# Designing a minibinder against an N-acetyltransferase domain

The target was an N-acetyltransferase domain-containing protein, possibly one domain of a longer chain. The site comprised a helical face, the N-terminal strand beside it and neighbouring loops.

Target sequence: MTGLSFRTAVAADLPRVVALIADDAIARSRTGEVGPPHEAAFASIDADPHNELVVVELDGEVVGTMQLTVIPGISRNGASRLLVEAVRVDRRLRGQGVGRAMMAWAHAWGVARGCTLAQLTSDKQRADAHRFYRSIGYEQSHEGFKRPLPPR

Starting minibinder, 93 residues: MATKAPRVRALADYIKELVSNDPDFDLDPDLEDALMAVAEQLMQTFKDDPEAREMLKNFKPNIQELFQEARRRHRGGRGSGGSSAAAAFRLLA

Modelled complex:
């Protein structure tokens, strides 16, 4: 697919980013409801030099988003890890190579920042996402554990 | 004081691996756009590292030539040669 461009998200992108994350099954809405929690989270990401909310554009429209984090570490001889989160592609464009280009861009972003390992988690029930990540070189080698923390 | 040249070499190695292991990279213009955007970012990121700047001086033109050459070979009926072209190209000065 020709014409993709990548950039850091700005506050004005939040309605579109929220809509992409919600994975809206009905194509009648291209924006999502943005509230104070989203605005506070965006401000925190924007201020964090180890974090970037990225959008991908096609023909002037935001068609994908992802969140990238550099995690410094000591345990692997000072190597940093890249955490890739919230990868979303506009439903109408899925299967057309946008996700693959986003992941290549994310890996290059991490390598430039000293990351030597990329990691992500995916819901156990999303077999199509598991096939995709394996097809681009990820190994499903570990278990994920999640626990809520207060305040709830 | 610490040079970033190892990071530049690691990125070039990643790009070569990505392209060499992808039989369809010449049909993926989104990858070219992504790599061009990364090249711009790297040139800015490493602007104050003279060794990295020298290594990167031809980075964008070399990416462009890689994809142009792959497309020429594809149109000439040599699609099976994409892996060979990727192995031969240079990214760094």
């Amino acid at each position: 697919m020709t014409g993709l461009s990548f950039r850091t998200a700005v506050a004005a992108d939040l309605p579109r980013v929220v809509a992409l994350i919600a994975d809206d099954a009905i194509a009648r809405s291209r924006t999502g409801e943005v509230g104070p929690p989203h605005e506070a989270a965006f401000a925190s990401i924007d201020a964090d030099p180890h974090n970037e909310l990225v959008v991908v554009e096609l023909d002037g429209e935001v068609v994908g988003t992802m969140q990238l984090t550099v995690i410094p570490g000591i345990s692997r001889n000072g190597a940093s890890r890249l955490l890739v989160e919230a990868v979303r592609v506009d439903r109408r464009l899925r299967g057309q190579g946008v996700g693959r280009a986003m992941m290549a861009w994310a890996h290059a972003w991490g390598v430039a920042r000293g990351c030597t390992l990329a990691q992500l988690t995916s819901d156990k029930q999303r077999a199509d996402a598991h096939r995709f990540y394996r097809s681009i070189g990820y190994e499903q080698s570990h278990e994920g554990f999640k626990r809520p923390l207060p305040p709830r | 004081m610490a040079t970033k040249a190892p990071r530049v070499r690691a990125l070039a190695d990643y790009i070569k691996e990505l392209v060499s292991n992808d039989p369809d990279f010449d049909l993926d213009p989104d990858l070219e756009d992504a790599l061009m955007a990364v090249a711009e970012q790297l040139m800015q990121t490493f602007k104050d590292d003279p060794e990295a700047r020298e290594m990167l001086k031809n980075f964008k033109p070399n990416i462009q030539e890689l994809f142009q050459e792959a497309r020429r070979r594809h149109r000439g009926g040599r699609g099976s040669g994409g892996s060979s072209a990727a192995a031969a190209f240079r990214l760094l000065a």

All structures and effects on binding described here were computed, not measured. Each trial was compared with the baseline, the best design up to that point. Changes always refer to binder residues.

## Helix 1 and the start of helix 2

Trial 1 made A10Q in helix 1, where Ala10 grazed the target's Val111. It ranked lower. The variant could not be placed reliably, perhaps because a longer side chain lacked room there.

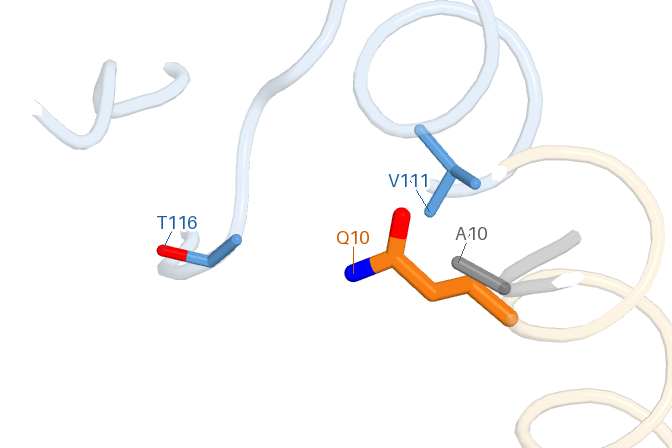
A10Q is shown near target Val111 and Thr116, with the old side chain gray, the new one orange and target residues blue. Only one of the repeated predictions is pictured each time, with dashes for its possible hydrogen bonds; the text goes by what most predictions agree on, which may be fewer bonds.

Trial 2 combined R7Y+A34L. Arg7 had rested against the target's Arg113, while Ala34, in helix 2, lightly touched its Phe6, Ala101 and Trp105. The result was a predicted loss. No dependable pose emerged, and either change could have been responsible.

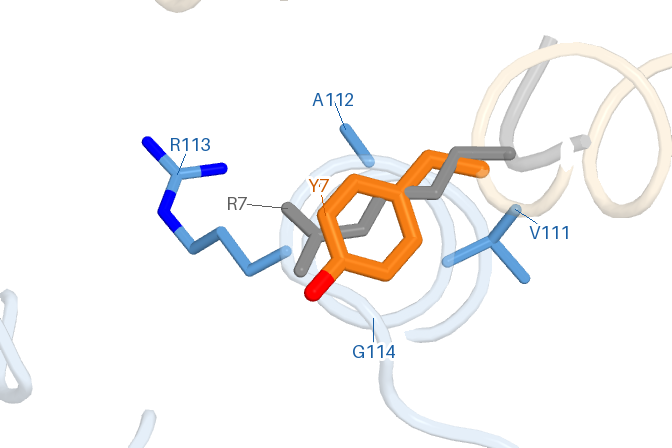
R7Y is shown with target Val111, Ala112, Arg113 and Gly114.

In trial 3, D30A replaced a helix 2 aspartate that lay against the target's Met1 and hydrogen-bonded to the backbone of Met1 and Thr2. This ranked higher and became the baseline. Ala30 only brushed the target's Leu4, Gln96, Gly97 and Ala101. Alanine may have spared the cost of partly burying a charge, while hydrogen bonds to a probably mobile chain end may have been worth little.

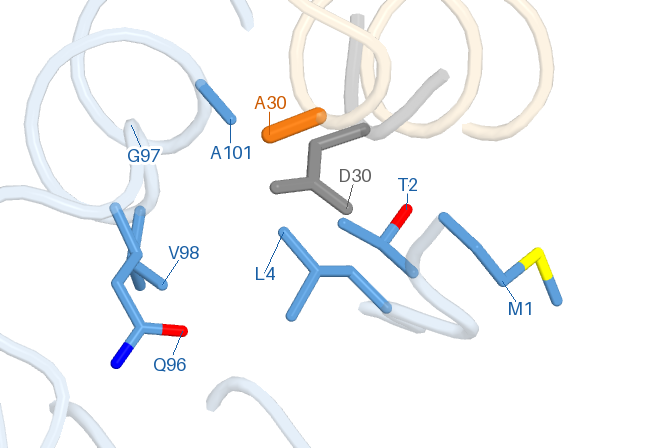
D30A is shown among target Met1, Thr2, Leu4, Gln96, Gly97 and Ala101.

## The helical face and the target's N-terminus

Trial 4 tested L11W+D33Y. In helix 1, Leu11 had packed against the target's Ala108, Val111 and Ala112. In helix 2, Asp33 had touched its Thr2 and Leu4 and hydrogen-bonded to the backbone of Gly3 and Leu4. A large predicted loss followed, with no trustworthy pose. Crowding by either ring was plausible, as was the removal of the carboxylate.

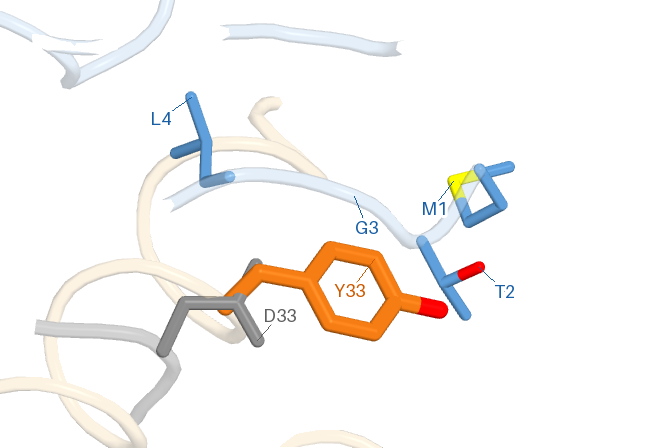
D33Y is shown beside target Met1, Thr2, Gly3 and Leu4.

Trial 5, L11F+Y14F, changed that leucine along with Tyr14, which packed against the target's His107 and hydrogen-bonded to it. The pair ranked far lower, and its placement was uncertain. Phenylalanine lacks tyrosine's hydroxyl and is bulkier than leucine, so either position could have suffered.

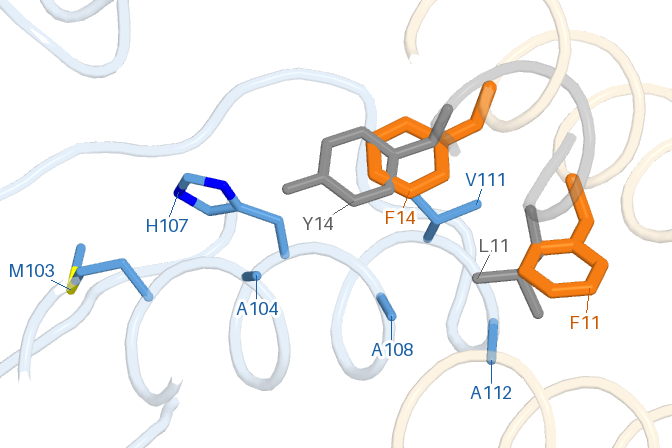
L11F+Y14F is shown facing target His107, Ala108, Val111 and Ala112.

Trial 6 made P29S at the start of helix 2, where proline had leaned on the target's Met1. It gave a predicted loss. Ser29 hydrogen-bonded to the Met1 backbone, and the binder's Arg7 and Leu42 reached target Ala112. However, Leu11 lost target Val111 and Ala37 lost target Phe6, which may have outweighed those additions.

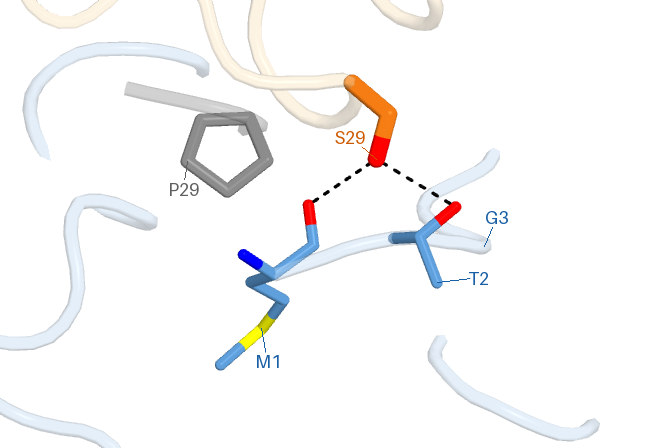
P29S is shown next to target Met1, Thr2 and Gly3.

## The connecting loop and its flanking helices

Trial 7 paired Y14I+D22S. Tyr14 had engaged the target's His107, and Asp22, in the loop between helices 1 and 2, had formed a salt bridge with its Arg100. The design ranked much lower and yielded no credible pose. Isoleucine cannot make the tyrosine's hydrogen bond and serine carries no charge, but their effects could not be separated.

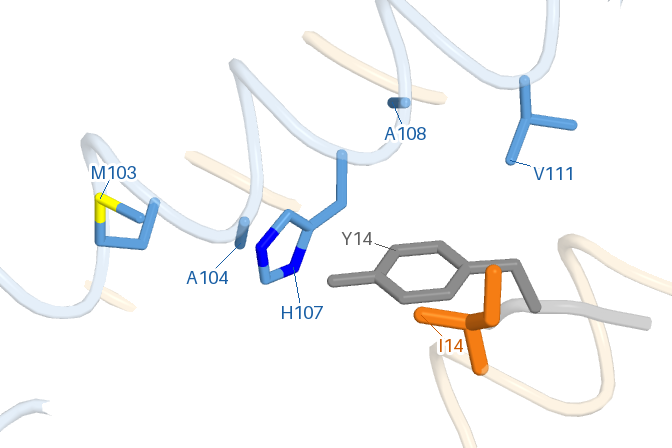
Y14I is shown with target Met103, Ala104, His107 and Ala108.

Trial 8 introduced D28G+G82S. Asp28, in the same loop, also formed a salt bridge with target Arg100, whereas Gly82 in helix 4 had no consistent target contact. This ranked lower, without a reliable pose. Losing the charge and loosening the loop seemed the likelier cause, though G82S was not excluded.

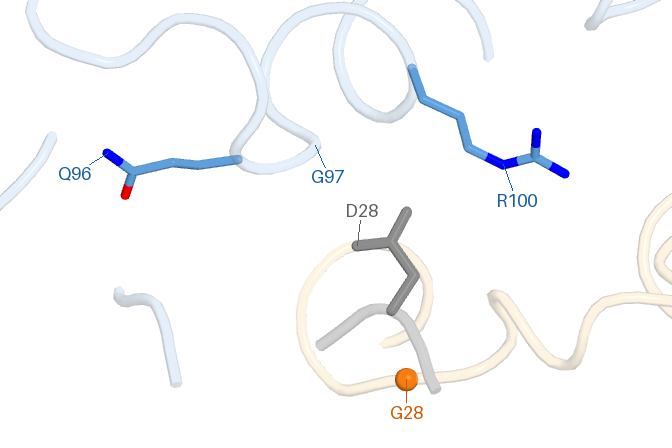
D28G is overlaid on the baseline's pose near target Gln96, Gly97 and Arg100.

Trial 9 made A10P, replacing the alanine that skimmed target Val111. The predicted loss was large, and no convincing complex was modelled. Beyond any crowding, proline lacks the backbone NH that a helix needs and may have distorted helix 1.

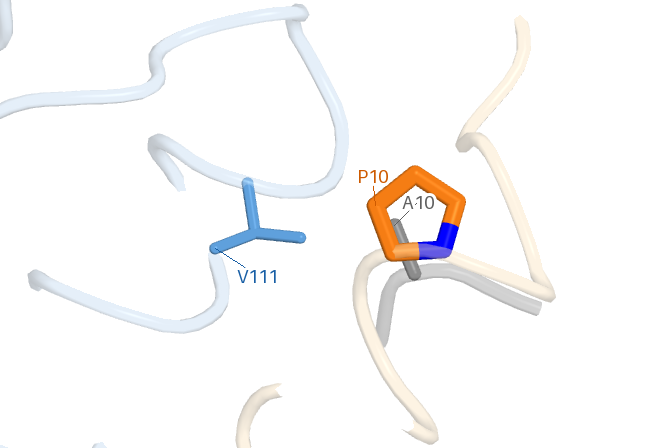
A10P is shown beside target Val111.

In trial 10, Y14V+V38M altered the partner of target His107 and a helix 2 valine that packed against target Trp105 and Ala108. It ranked far lower. With the pose unresolved, the lost tyrosine was a reasonable suspect, but methionine might also have fitted poorly.

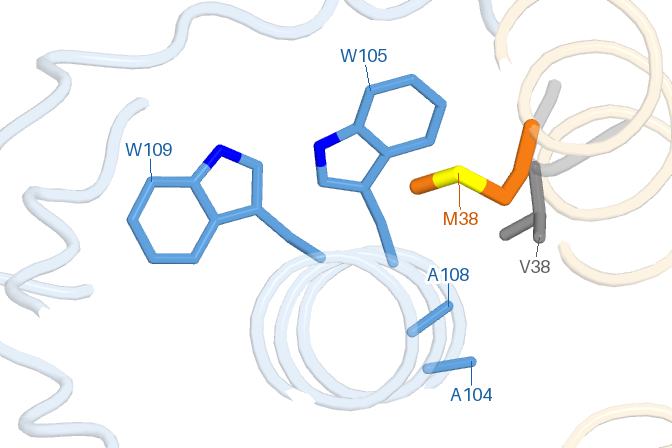
V38M is shown with target Ala104, Trp105, Ala108 and Trp109.

Trial 11, L11Y+Y14L, swapped the residues facing the target's Ala108, Val111 and Ala112 on one hand and its His107 on the other. This brought a large predicted loss and no secure pose. The composition was unchanged, suggesting that it mattered where the ring and the aliphatic side chain each sat.

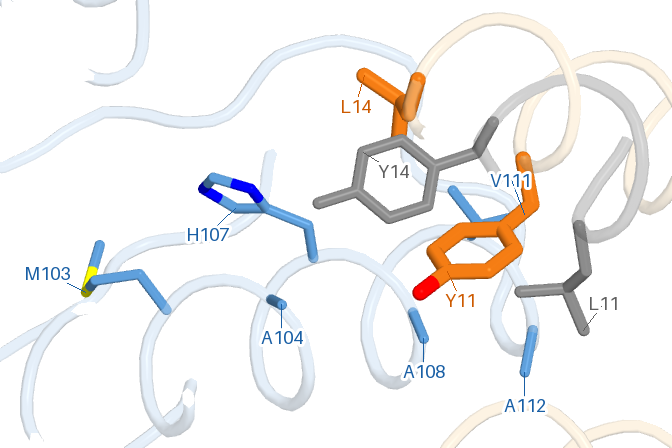
L11Y+Y14L is shown opposite target His107, Ala108, Val111 and Ala112.

## Along the target's N-terminal strand

Trial 12 combined P29S+A37S. Pro29 had touched the target's Met1, and Ala37, in helix 2, its Phe6. The design ranked far higher and became the baseline.

Ser29 packed against target Thr2 and hydrogen-bonded to the backbone of Met1 and Thr2. Ser37 kept the Phe6 contact and added a hydrogen bond to its backbone. As in trial 6, the binder's Arg7 and Leu42 gained target Ala112 while Leu11 lost Val111. Since P29S alone had ranked lower, A37S made the difference in this background, probably because its small hydroxyl could satisfy an exposed strand edge without crowding it. Whether Ser37 needed Ser29 was not tested.

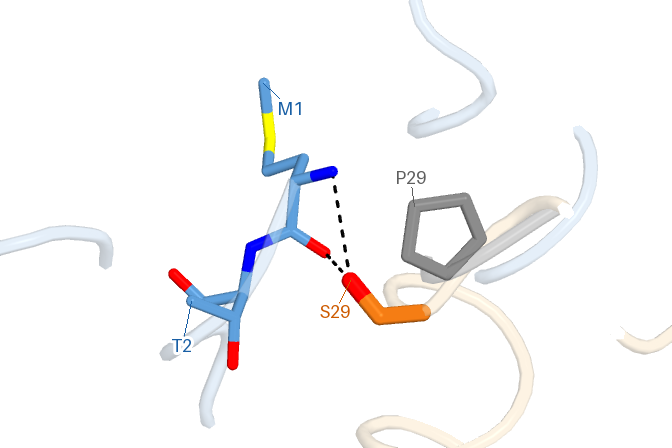
P29S is shown with target Met1 and Thr2.

Trial 13 tried L11F+D33E. Leu11 now rested on target Ala108, while Asp33 touched target Leu4 and hydrogen-bonded to the backbone of Gly3 and Leu4. A large predicted loss resulted, with no believable placement. Glutamate kept the charge but may have overshot the backbone, and the ring at position 11 was again a suspect.

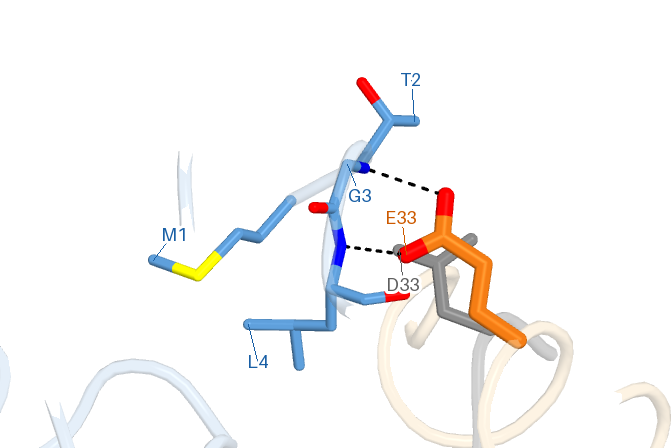
D33E is shown along target Met1, Thr2, Gly3 and Leu4.

## Around the target's Trp105 and Ala112

Trial 14 made V38I+Q41M in helix 2. Val38 had packed against the target's Trp105 and Ala108, and Gln41 against Trp105. This produced a predicted gain, and both changes were carried forward.

Ile38 additionally reached target Ala104, and Met41 spread across Trp105, Ala108 and Trp109. The binder's Leu11 recovered target Val111 and Ala112, and Arg7 traded packing on Ala112 for a hydrogen bond to its backbone. Tyr14 lost a contact with target Ala108, and Asp22 lost its salt bridge to Arg100. Fuller coverage of the nonpolar face probably outweighed these losses, though neither change was tested alone.

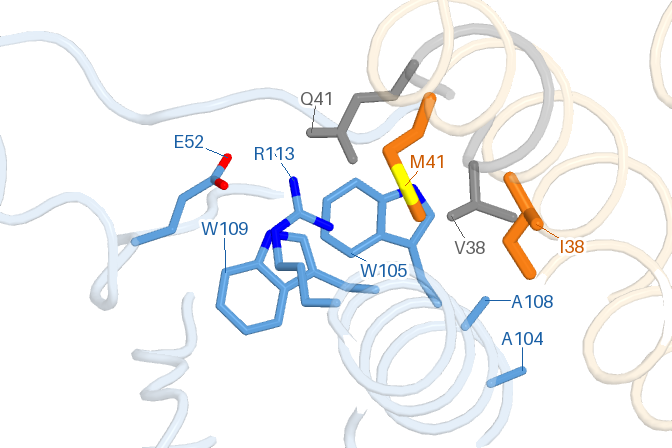
V38I+Q41M is shown against target Ala104, Trp105, Ala108 and Trp109.

Trial 15 put A10R at the position just touching target Val111. It ranked much lower and could not be positioned with confidence. Together with glutamine and proline, this suggested a preference for a small, helix-friendly residue.

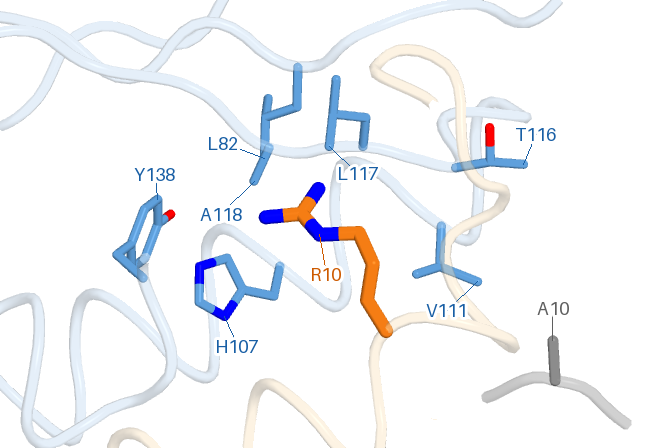
A10R is overlaid on the baseline's pose near target His107, Val111, Thr116 and Tyr138.

Trial 16 tested R7W+I38Y. Arg7 had hydrogen-bonded to the target's Ala112 backbone and lain against Arg113 and Gly114, while Ile38 covered its Ala104, Trp105 and Ala108. The predicted loss was large, and the pose was undetermined. Either rigid ring may have been too bulky for its place.

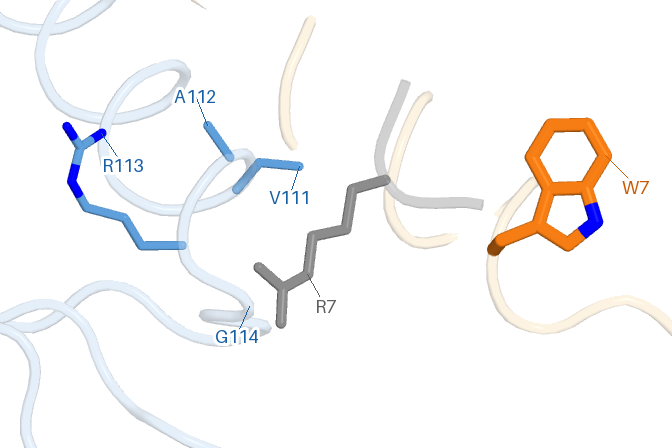
R7W is overlaid on the baseline's pose by target Val111, Ala112, Arg113 and Gly114.

Trial 17 made M41L, changing the methionine that spanned target Trp105, Ala108 and Trp109. It ranked far lower. Leu41 kept both tryptophan contacts but lost Ala108, suggesting that methionine's unbranched chain reached where leucine could not. That difference alone hardly explained the size of the drop.

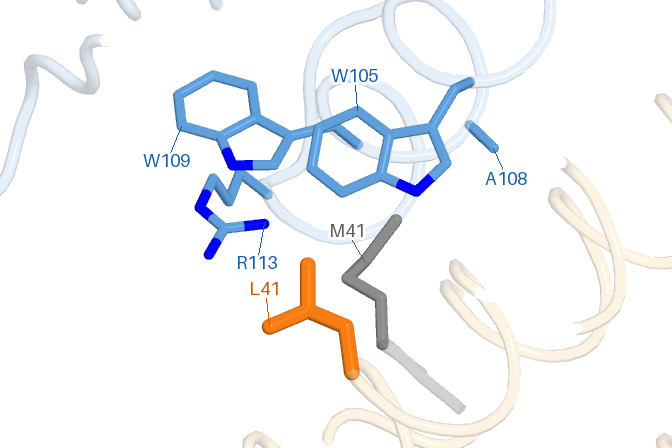
M41L is shown with target Trp105, Ala108, Trp109 and Arg113.

## What the target wants from a binder

The best design came from trial 14 and carried P29S+D30A+A37S+V38I+Q41M. It ranked far higher than the start, and its interface was predicted with confidence.

Final sequence: MATKAPRVRALADYIKELVSNDPDFDLDSALEDALMSIAEMLMQTFKDDPEAREMLKNFKPNIQELFQEARRRHRGGRGSGGSSAAAAFRLLA

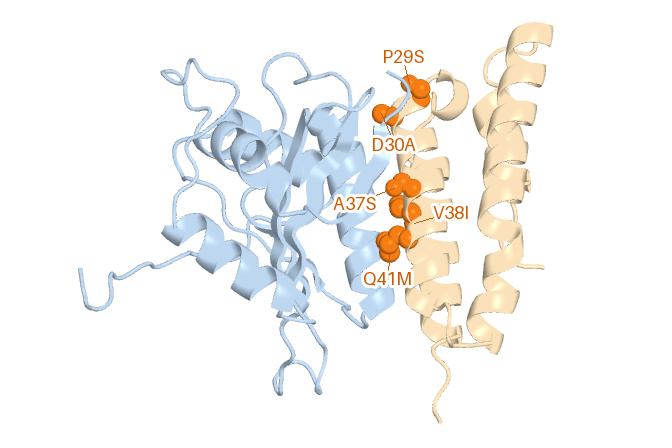
The final complex is shown with the target pale blue, the binder pale orange and side chains that differ from the start as orange spheres.

The predictions favored fitted nonpolar side chains across the target's helical face: Leu11 on Ala108, Val111 and Ala112, Ile38 on Ala104, Trp105 and Ala108, and flexible Met41 on Trp105, Ala108 and Trp109. The binder's Leu18, Ala34 and Phe46 added packing on target Ala104, Ala101 and Ala112, respectively.

Around that core, they favored well-placed hydrogen bonds: binder Arg7 to the Ala112 backbone, Tyr14 to His107, Asp33 to the Leu4 backbone, and Ser37 to the Phe6 backbone and, in the final model, Trp105. Alanine was preferred at binder positions 10 and 30. Ser29 helped only as part of a pair, and the salt bridges to target Arg100 were absent from the final interface.

The clearest things to avoid were glutamine, arginine or proline at position 10 and leucine at 41. The predictions also disfavored every design with an aromatic residue at 7, 11 or 38, or with Tyr14 or Asp33 replaced, although those changes were only ever tested in pairs.